# Fitting an antibody to the tail of a bacterial acetyltransferase

The surface this antibody covers is a strand near the target's C-terminus, where arginines sit among hydrophobic side chains, together with a neighbouring patch of loops. The target is a bacterial maltose/galactoside acetyltransferase domain-containing protein, and the binder is an Fv with a heavy chain (HC) and a light chain (LC). All structures and outcomes here are computed, not measured.

Target sequence: MELERVNMRDESYQASVQEIHRCGKLCFHINQTEPHSEEGRKLTDELFESPLPEGSVIFPPMQIDLGKNIKIGKNVIINHNLTCMSRGSIEIEDDVMIGPEVALLTANHDFADHWVLLCGKIHIKRNAWIGARAVILPGVTVGENAVVAAGAVVTKDVQANTVVGGNPARVIRRLEV

Starting antibody: VH: QVQLQESGPGLVKPSETLSLTCTVSGFSINGYFWHWVRQAPGKGLEWLGVIYLRGLTAYNTPFTSRLTISVDTSKNQFSLKLSSVTAADTAVYYCARDNLIYIFHWGQGTLVTVSS VL: EIVLTQSPDFQSVTPKEKVTITCRASQSVDDALHWYQQKPDQSPKLLIKHATTLDSGIPSRFSGSGSGTDFTLTINSLEAEDAATYYCQQSWYVKETFGQGTKLEIK

Computed backbone of the complex, before any changes:
């Protein structure tokens, strides 16, 4: 998997800086608004620049730096304290469940030059289950019906119909669906 | 304190459906895999099946046509139905809790006798 | 289907002796092999997880070893309270299986 190199010194990165500021303000207001209120829902729709699809819910608080880079499918449940660094884009397919305090990190800093981001898409396929406090790293695809155990640090793709756990995460069980 | 308690009729007639409920107290049923395991008198443990992820199930092969495992999150319960029972289905039935990796907590078990 | 075969089926043992129980899987289950103790009229109790790791509160006289297909449960210096039936169980595949059990009795 090759990651995209993004130089934060470039003028083209200013669009990302503006999006980060927009989302920072929206997350602040969402996180101080009554859960499940109409006001909270409208702010959340604004954060993602589209309404959440049918049956999907995200519980505040949340910290999302580039809301427009995130696509969420139908019937997705995202528990509280989600952290997203979404410069590399995030796609969450239908029926995914995400536990509390999960981090979806699509960007890392280049070791030799900290002004360069190494970005890769996170793709969480249909009906996957992401356990509480799991960390998903840049460029990872979590396959259909896969389970990421609580607290796992996922550094590589997760095969469909498997359970992974640990740091770094490894296959610990195979599901026969 | 976490408790798993099996409940249901202790006597079931042949050809009828055995129905059991496991009630979970002390925490939410979500986030775990839930198993049914049985033990015929004087015999070993026999795994029946598991329910996980939004109602996905896996059943032991001999039971695939007769067994249904379901969950009711609003009641914090999961259930077993075993149809067309015979005397061979007489056993202690256990519900069991799996942390996504292994079974670590067992209910106390309930004896079900299949007899006329 | 994964078949777990335990040996022996039954053993009469003297207190303070070392006891070894084996579990062989019909195909690799990696380290996803767990050991349970069941005393008469009681529910099974987890002893060892992931082949080698003692569960919380389990006495250090119990130990486990193995990976892949061959696994061993060892009880060093058996105590009278260890009289029970012991089961291995694999969780590598979600269609789980138990061994047939090993019953230990005190002479």
């Amino acid at each position: 998997m090759e990651l995209e190199r993004v130089n934060m010194r470039d003028e083209s990165y200013q669009a990302s800086v503006q999006e980060i500021h927009r989302c920072g303000k929206l997350c602040f207001h969402i996180n101080q608004t009554e859960p499940h209120s109409e006001e909270g829902r409208k702010l959340t729709d604004e954060l993602f620049e589209s309404p959440l699809p049918e049956g999907s819910v995200i519980f505040p608080p949340m910290q999302i730096d580039l809301g427009k880079n995130i696509k969420i499918g139908k019937n997705v449940i995202i528990n509280h304290n989600l952290t997203c660094m979404s410069r590399g884009s995030i796609e969450i397919e239908d029926d995914v469940m995400i536990g509390p305090e999960v981090a979806l990190l699509t960007a890392n800093h280049d070791f030799a030059d900290h002004w360069v981001l190494l970005c890769g898409k996170i793709h969480i396929k249909r009906n996957a289950w992401i356990g509480a406090r799991a960390v998903i790293l840049p460029g990872v695809t979590v396959g259909e019906n896969a389970v990421v155990a609580a607290g796992a640090v996922v550094t590589k793709d997760v095969q469909a119909n498997t359970v992974v756990g640990g740091n770094p995460a490894r296959v610990i069980r195979r599901l026969e669906v | 304190q976490v408790q798993l308690q099996e409940s249901g009729p202790g006597l079931v007639k042949p050809s009828e459906t055995l129905s059991l409920t496991c009630t979970v107290s002390g925490f939410s049923i979500n986030g775990y895999f839930w198993h049914w395991v049985r033990q015929a008198p004087g015999k070993g443990l026999e795994w029946l099946g598991v329910i996980y992820l939004r109602g996905l199930t896996a059943y032991n092969t001999p039971f695939t046509s007769r067994l249904t495992i379901s969950v009711d999150t609003s009641k914090n319960q999961f259930s077993l139905k075993l149809s067309s029972v015979t005397a061979a289905d007489t056993a202690v039935y256990y519900c069991a809790r799996d942390n996504l990796i292994y079974i670590f907590h067992w209910g106390q078990g309930t004896l079900v006798t299949v007899s006329s | 289907e994964i078949v777990l075969t335990q040996s022996p089926d039954f053993q009469s043992v003297t207190p303070k002796e070392k006891v070894t129980i084996t579990c062989r899987a019909s195909q690799s289950v990696d380290d996803a092999l767990h050991w349970y103790q069941q005393k008469p009229d009681q529910s099974p109790k987890l002893l060892i997880k992931h082949a080698t790791t003692l569960d919380s509160g389990i006495p250090s006289r119990f130990s486990g070893s193995g990976s892949g297909t061959d696994f061993t449960l060892t009880i060093n210096s058996l105590e009278a309270e260890d009289a029970a039936t012991y089961y291995c169980q694999q969780s590598w595949y979600v269609k789980e299986t138990f061994g047939q059990g090993t019953k230990l009795e005190i002479k």

Numbering runs sequentially along each chain, and antibody residues carry an HC or LC label. At the start, target R173 forms salt bridges with HC D98 and LC E96. LC W92 and LC V94 make backbone hydrogen bonds with target R174, while CDR-H2 reaches across to the loops. Each design is built on and compared with the best so far, called the reference.

## 1. HC R54L

Problem: Is HC R54L predicted to strengthen or weaken binding?

Solution: It is predicted to weaken it greatly. The CDR-H2 arginine hydrogen-bonds to the backbone of target N75 and D95. Leucine's side chain cannot do that, which may explain why the variant has no reliable placement.

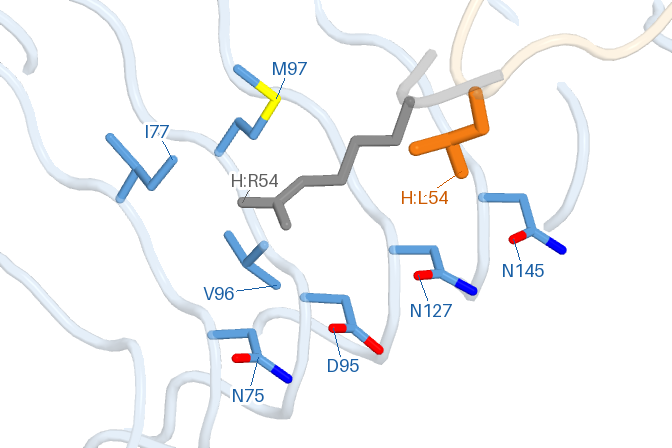
HC R54L near target N75, D95 and M97, with the old side chain gray, the new one orange and target residues blue. These views use one predicted model apiece and draw its polar contacts as dashes; some don't hold up in repeat predictions, and the text doesn't count them.

## 2. HC N30T and LC D30Y

Problem: How do HC N30T and LC D30Y affect complex formation?

Solution: It is predicted to be favoured, and both enter the reference. In CDR-H1, threonine grazes target W129 where asparagine has no lasting contact. In CDR-L1, tyrosine gives up aspartate's salt bridge to target R170 without finding a steady partner. These contacts do not explain the gain.

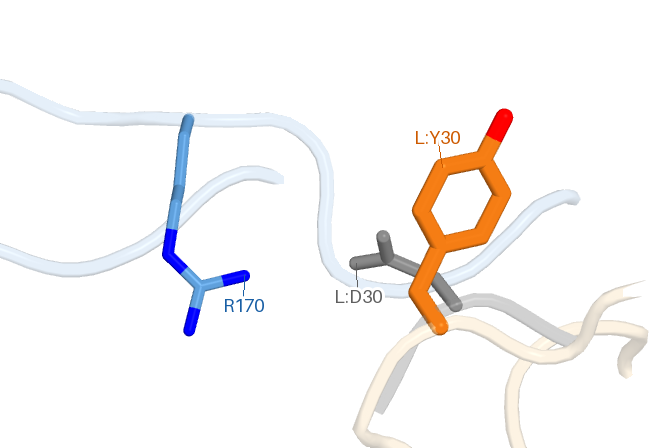
LC D30Y beside target R170.

## 3. HC L53F

Problem: Would HC L53F be a gain or a loss for binding?

Solution: A predicted loss. This CDR-H2 leucine rests against target W129, N145 and V147. Phenylalanine keeps target W129 but shifts toward M97, N127 and A128. Although HC R54 and HC L100 also pick up contacts, the trade seems unhelpful in these surroundings.

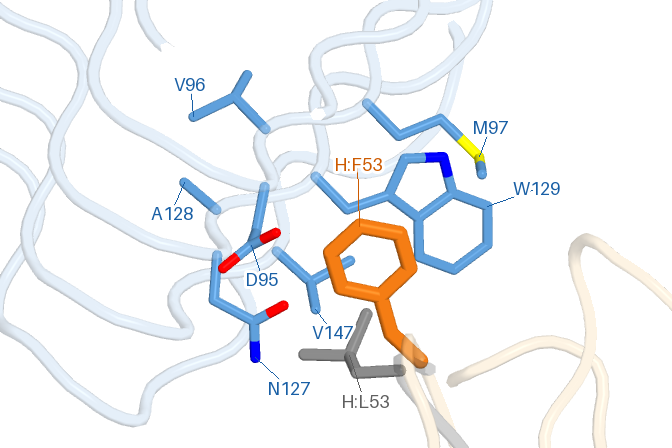
HC L53F among target M97, N127, W129 and V147.

## 4. HC L53V, L56F and I101G

Problem: Do HC L53V, L56F and I101G strengthen or weaken binding?

Solution: Predicted binding weakens sharply. In the reference, both leucines touch target N145, and the CDR-H3 isoleucine lies against target I172. The variant cannot be placed with confidence. Shrinking two packing side chains while enlarging a third may spoil the fit.

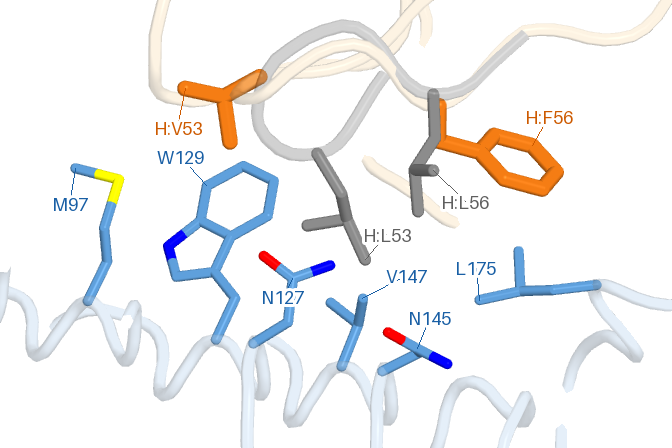
HC L53V and L56F near target W129, N145 and V147.

## 5. LC S91Y and E96D

Problem: What do LC S91Y and E96D do to complex formation?

Solution: It is predicted to be strongly disfavoured. Both original CDR-L3 residues hold target R173, serine through its backbone and glutamate through a salt bridge. No dependable pose emerges, perhaps because tyrosine crowds the site or the shorter aspartate cannot reach.

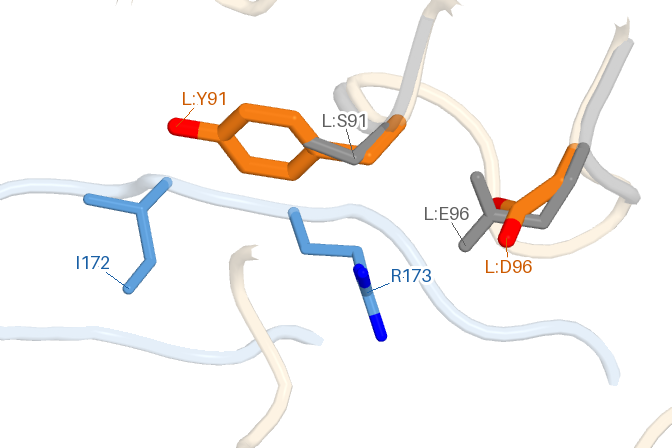
LC S91Y and E96D, laid onto the earlier design's pose, beside target I172 and R173.

## 6. HC I101E

Problem: Would HC I101E be a gain or a loss?

Solution: Neither one is predicted, so isoleucine stays. Glutamate preserves both the packing against target I172 and the backbone hydrogen bond to target R173. Its methylene groups may stand in for isoleucine's hydrocarbon surface.

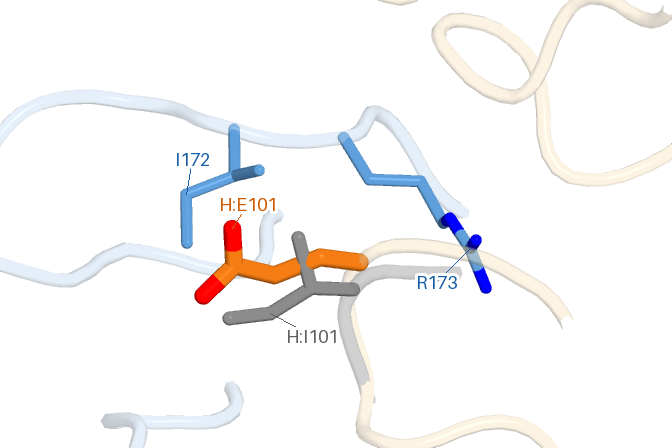
HC I101E beside target I172 and R173.

## 7. HC Y52W, L53F and L56R

Problem: Do HC Y52W, L53F and L56R strengthen or weaken binding?

Solution: They are predicted to strengthen it, and all three CDR-H2 substitutions join the reference. Tryptophan still covers target L175, although tyrosine's hydrogen bond to the target E176 backbone goes, as does LC V94's contact there. Arginine takes over leucine's packing against target N145. Phenylalanine again shifts toward target M97 and N127. Since it loses on its own in design 3, its new neighbours probably accommodate or outweigh it.

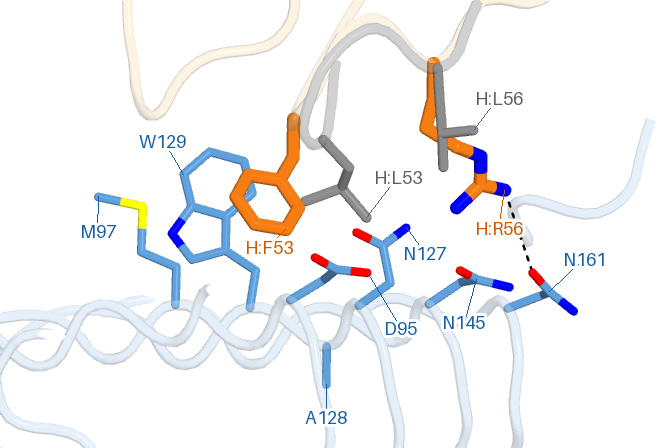
HC L53F and L56R near target M97, N127, W129 and N145.

## 8. HC R56H

Problem: How does HC R56H affect complex formation?

Solution: It is predicted to be disfavoured. Histidine exchanges arginine's packing against target N145 for a hydrogen bond to target N127, and HC L100 gains contact with target W129. Arginine's original contact appears to be worth more.

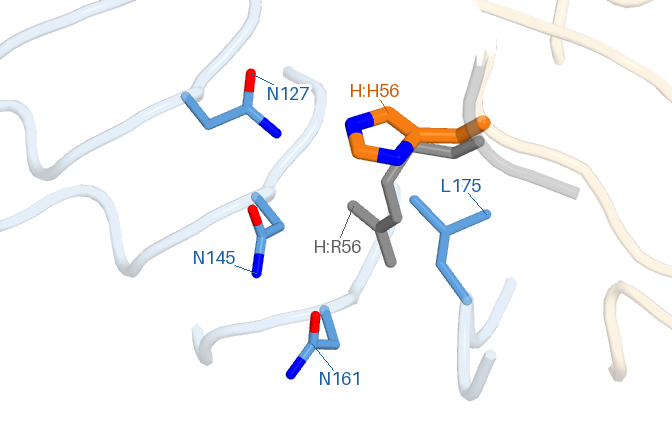
HC R56H near target N127 and N145.

## 9. HC G31N and W52F

Problem: Would HC G31N with W52F be a gain or a loss?

Solution: A predicted loss. HC position 31, in CDR-H1, only brushes target W129 either way, and phenylalanine still meets target L175. The smaller ring may cover that leucine less fully, but the contacts cannot say which substitution is responsible.

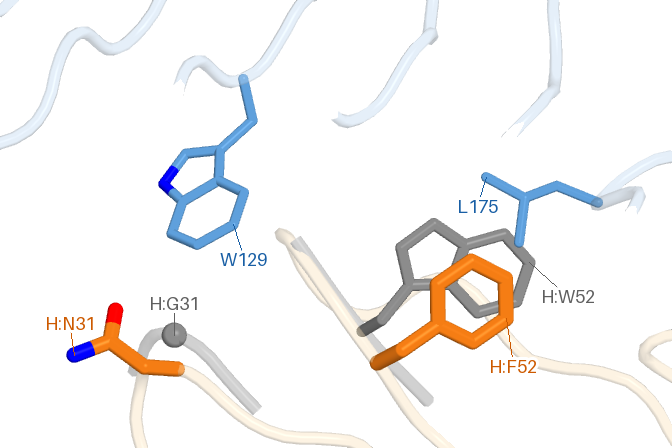
HC W52F and G31N with target W129 and L175.

## 10. HC I101V

Problem: Does HC I101V strengthen or weaken binding?

Solution: Neither; predicted binding stays about the same, and the reference stands. The shorter valine loses touch with target I172 but keeps the backbone hydrogen bond to target R173, suggesting that this packing contributes little here.

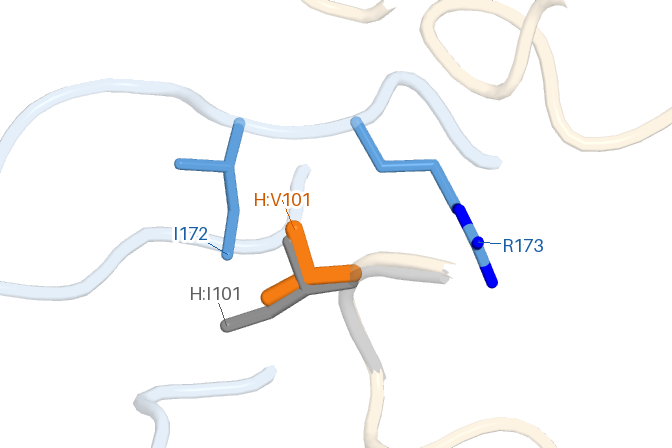
HC I101V beside target I172 and R173.

## 11. HC I101E

Problem: What does HC I101E do to complex formation in the current reference?

Solution: It is predicted to be favoured, and glutamate is carried forward. Packing against target I172 remains while the backbone hydrogen bond to target R173 disappears, so the contacts offer no clear reason. The same substitution is neutral in design 6, which suggests its value depends on the remodelled CDR-H2.

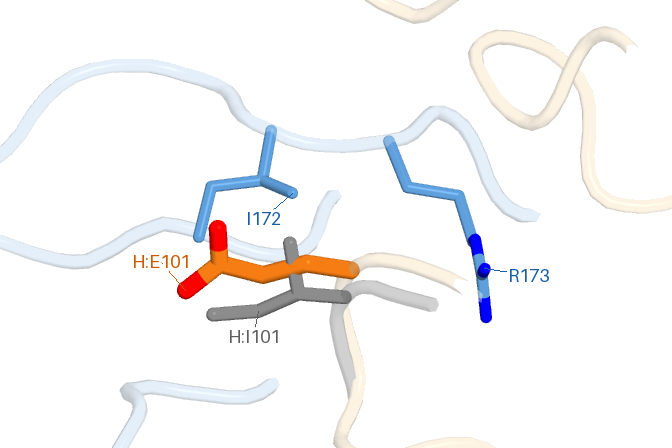
HC I101E with target I172 and R173.

## 12. HC F53W, HC Y102F and LC S91G

Problem: Would HC F53W, HC Y102F and LC S91G be a gain or a loss?

Solution: A large predicted loss. In the reference, HC F53 now sits against target W129 and V147, HC Y102 skims target R173, and the LC S91 backbone bonds to that arginine. The variant's placement is uncertain. Tryptophan's bulk or glycine's flexibility could be responsible.

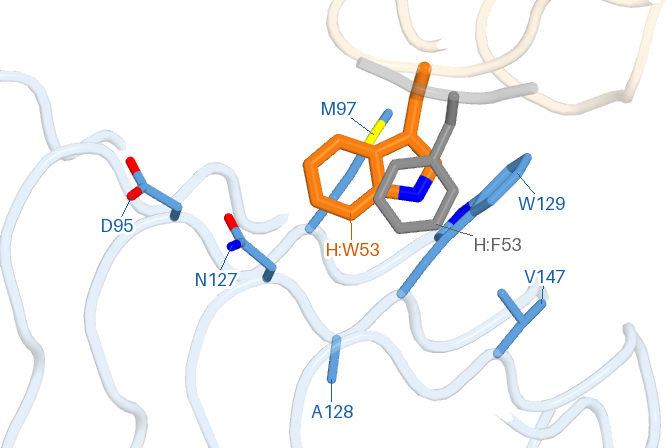
HC F53W near target M97, W129 and V147.

## 13. HC R56Y and E101G

Problem: Do HC R56Y and E101G strengthen or weaken binding?

Solution: They are predicted to weaken it greatly. Arginine lies against target N145 and bonds to its backbone, whereas tyrosine merely grazes target N127 and N145. Glycine regains the backbone bond to target R173 but leaves I172. HC F53 also slides off target V147, and LC V94 loses target R173, suggesting a wider disturbance.

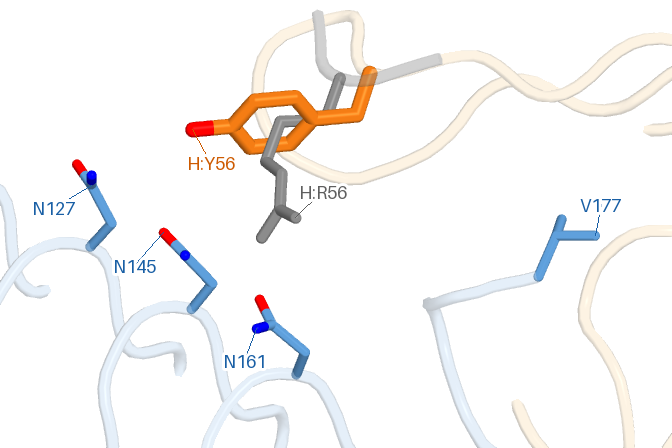
HC R56Y near target N127 and N145.

## 14. HC R56M, HC L100E and LC W92M

Problem: How do HC R56M, HC L100E and LC W92M affect complex formation?

Solution: It is predicted to be disfavoured. HC M56 lets go of target N145, and HC E100 loses leucine's hydrophobic contacts with target A149 and V163. LC M92 keeps the backbone bond to target R174 and packing against I172, but trades packing against V171 and R174 for R173. Any of these could contribute.

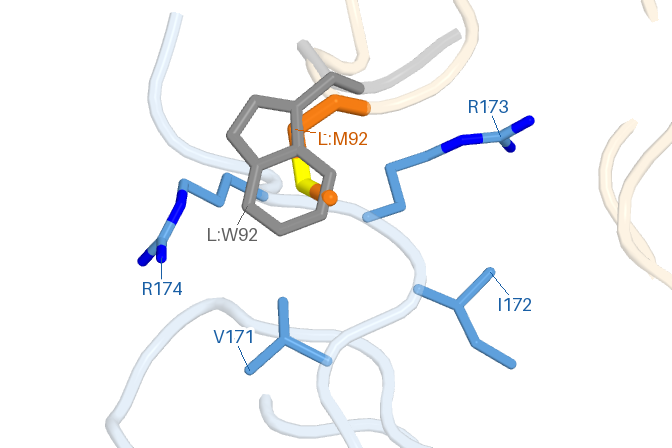
LC W92M beside target V171, I172, R173 and R174.

## 15. HC G31V and R54K

Problem: Would HC G31V with R54K be a gain or a loss?

Solution: Neither one is predicted, and the reference is kept. Valine, like glycine, hardly reaches target W129. Lysine retains arginine's hydrogen bond to the target D95 backbone, though not its other contacts. Set against design 1, this suggests a long, positively charged hydrogen-bond donor suits the site.

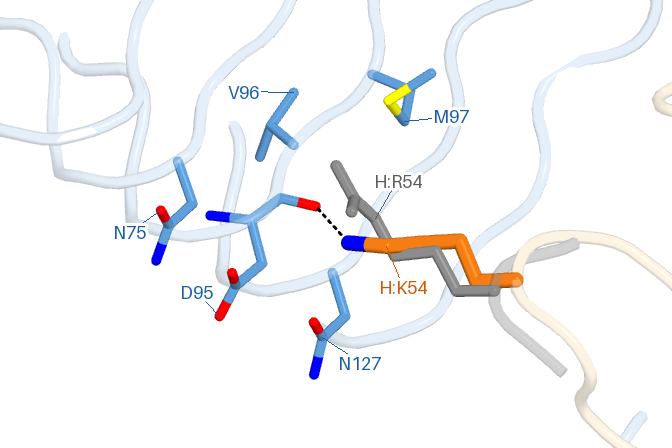
HC R54K near target N75 and D95.

## 16. HC G31V, HC R56N and LC S91W

Problem: Do HC G31V, HC R56N and LC S91W strengthen or weaken binding?

Solution: Predicted binding is far weaker. No convincing pose is found, so the new contacts are unknown. Valine is tolerated in design 15, which points toward asparagine falling short of target N145 or tryptophan crowding target R173.

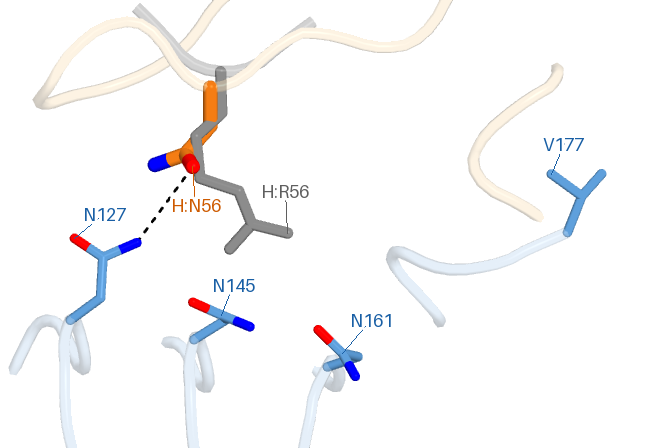
HC R56N near target N127, N145 and N161.

## 17. HC R56Y and E101K

Problem: What do HC R56Y and E101K do to complex formation?

Solution: It is predicted to be disfavoured. Tyrosine leaves target N145, hydrogen-bonding to N127 and touching V177, while HC F53 moves from target V147 to M97. Lysine keeps target I172 and restores the backbone bond to R173. The loss is milder than in design 13, suggesting that a long side chain serves HC position 101 better than glycine.

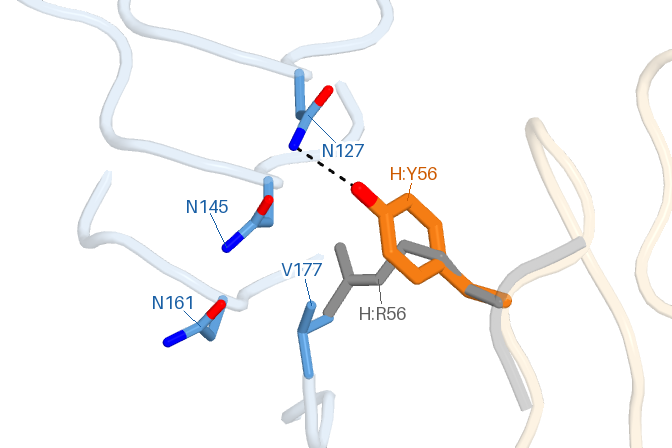
HC R56Y near target N127, N145 and V177.

## What this target wants from a binder

Design 11 is the best overall, with a confidently modelled interface and far better predicted binding than the start. It carries HC N30T, Y52W, L53F, L56R and I101E, plus LC D30Y.

Final antibody: VH: QVQLQESGPGLVKPSETLSLTCTVSGFSITGYFWHWVRQAPGKGLEWLGVIWFRGRTAYNTPFTSRLTISVDTSKNQFSLKLSSVTAADTAVYYCARDNLEYIFHWGQGTLVTVSS VL: EIVLTQSPDFQSVTPKEKVTITCRASQSVYDALHWYQQKPDQSPKLLIKHATTLDSGIPSRFSGSGSGTDFTLTINSLEAEDAATYYCQQSWYVKETFGQGTKLEIK

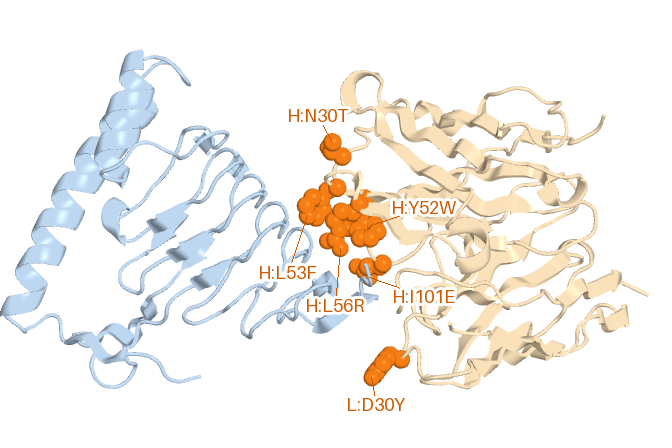
The whole final complex, with the target pale blue, the binder pale orange and side chains that differ from the start as orange spheres.

Along the target's C-terminal strand, the predictions favour a mix of charge pairing, backbone bonds and hydrophobic cover. The acids HC D98 and LC E96 meet target R173, helped by the LC S91 backbone. LC W92 and LC V94 bond to the target R174 backbone, and the rings of HC F33 and HC W52 cover target L175. HC position 101, beside target I172, tolerates isoleucine or valine, with glutamate preferred alongside the final CDR-H2.

Across the neighbouring patch, they favour arginine or lysine at HC 54 for the target D95 backbone, arginine at HC 56 for target N145, and hydrophobic HC L100 against target A149 and V163. HC F53 suits target W129 in the company of HC W52 and HC R56.

The predictions argue against leucine at HC 54 and against replacing HC R56. Glycine at HC 101 and every replacement tried for LC S91 also accompany large predicted losses, though always alongside other substitutions.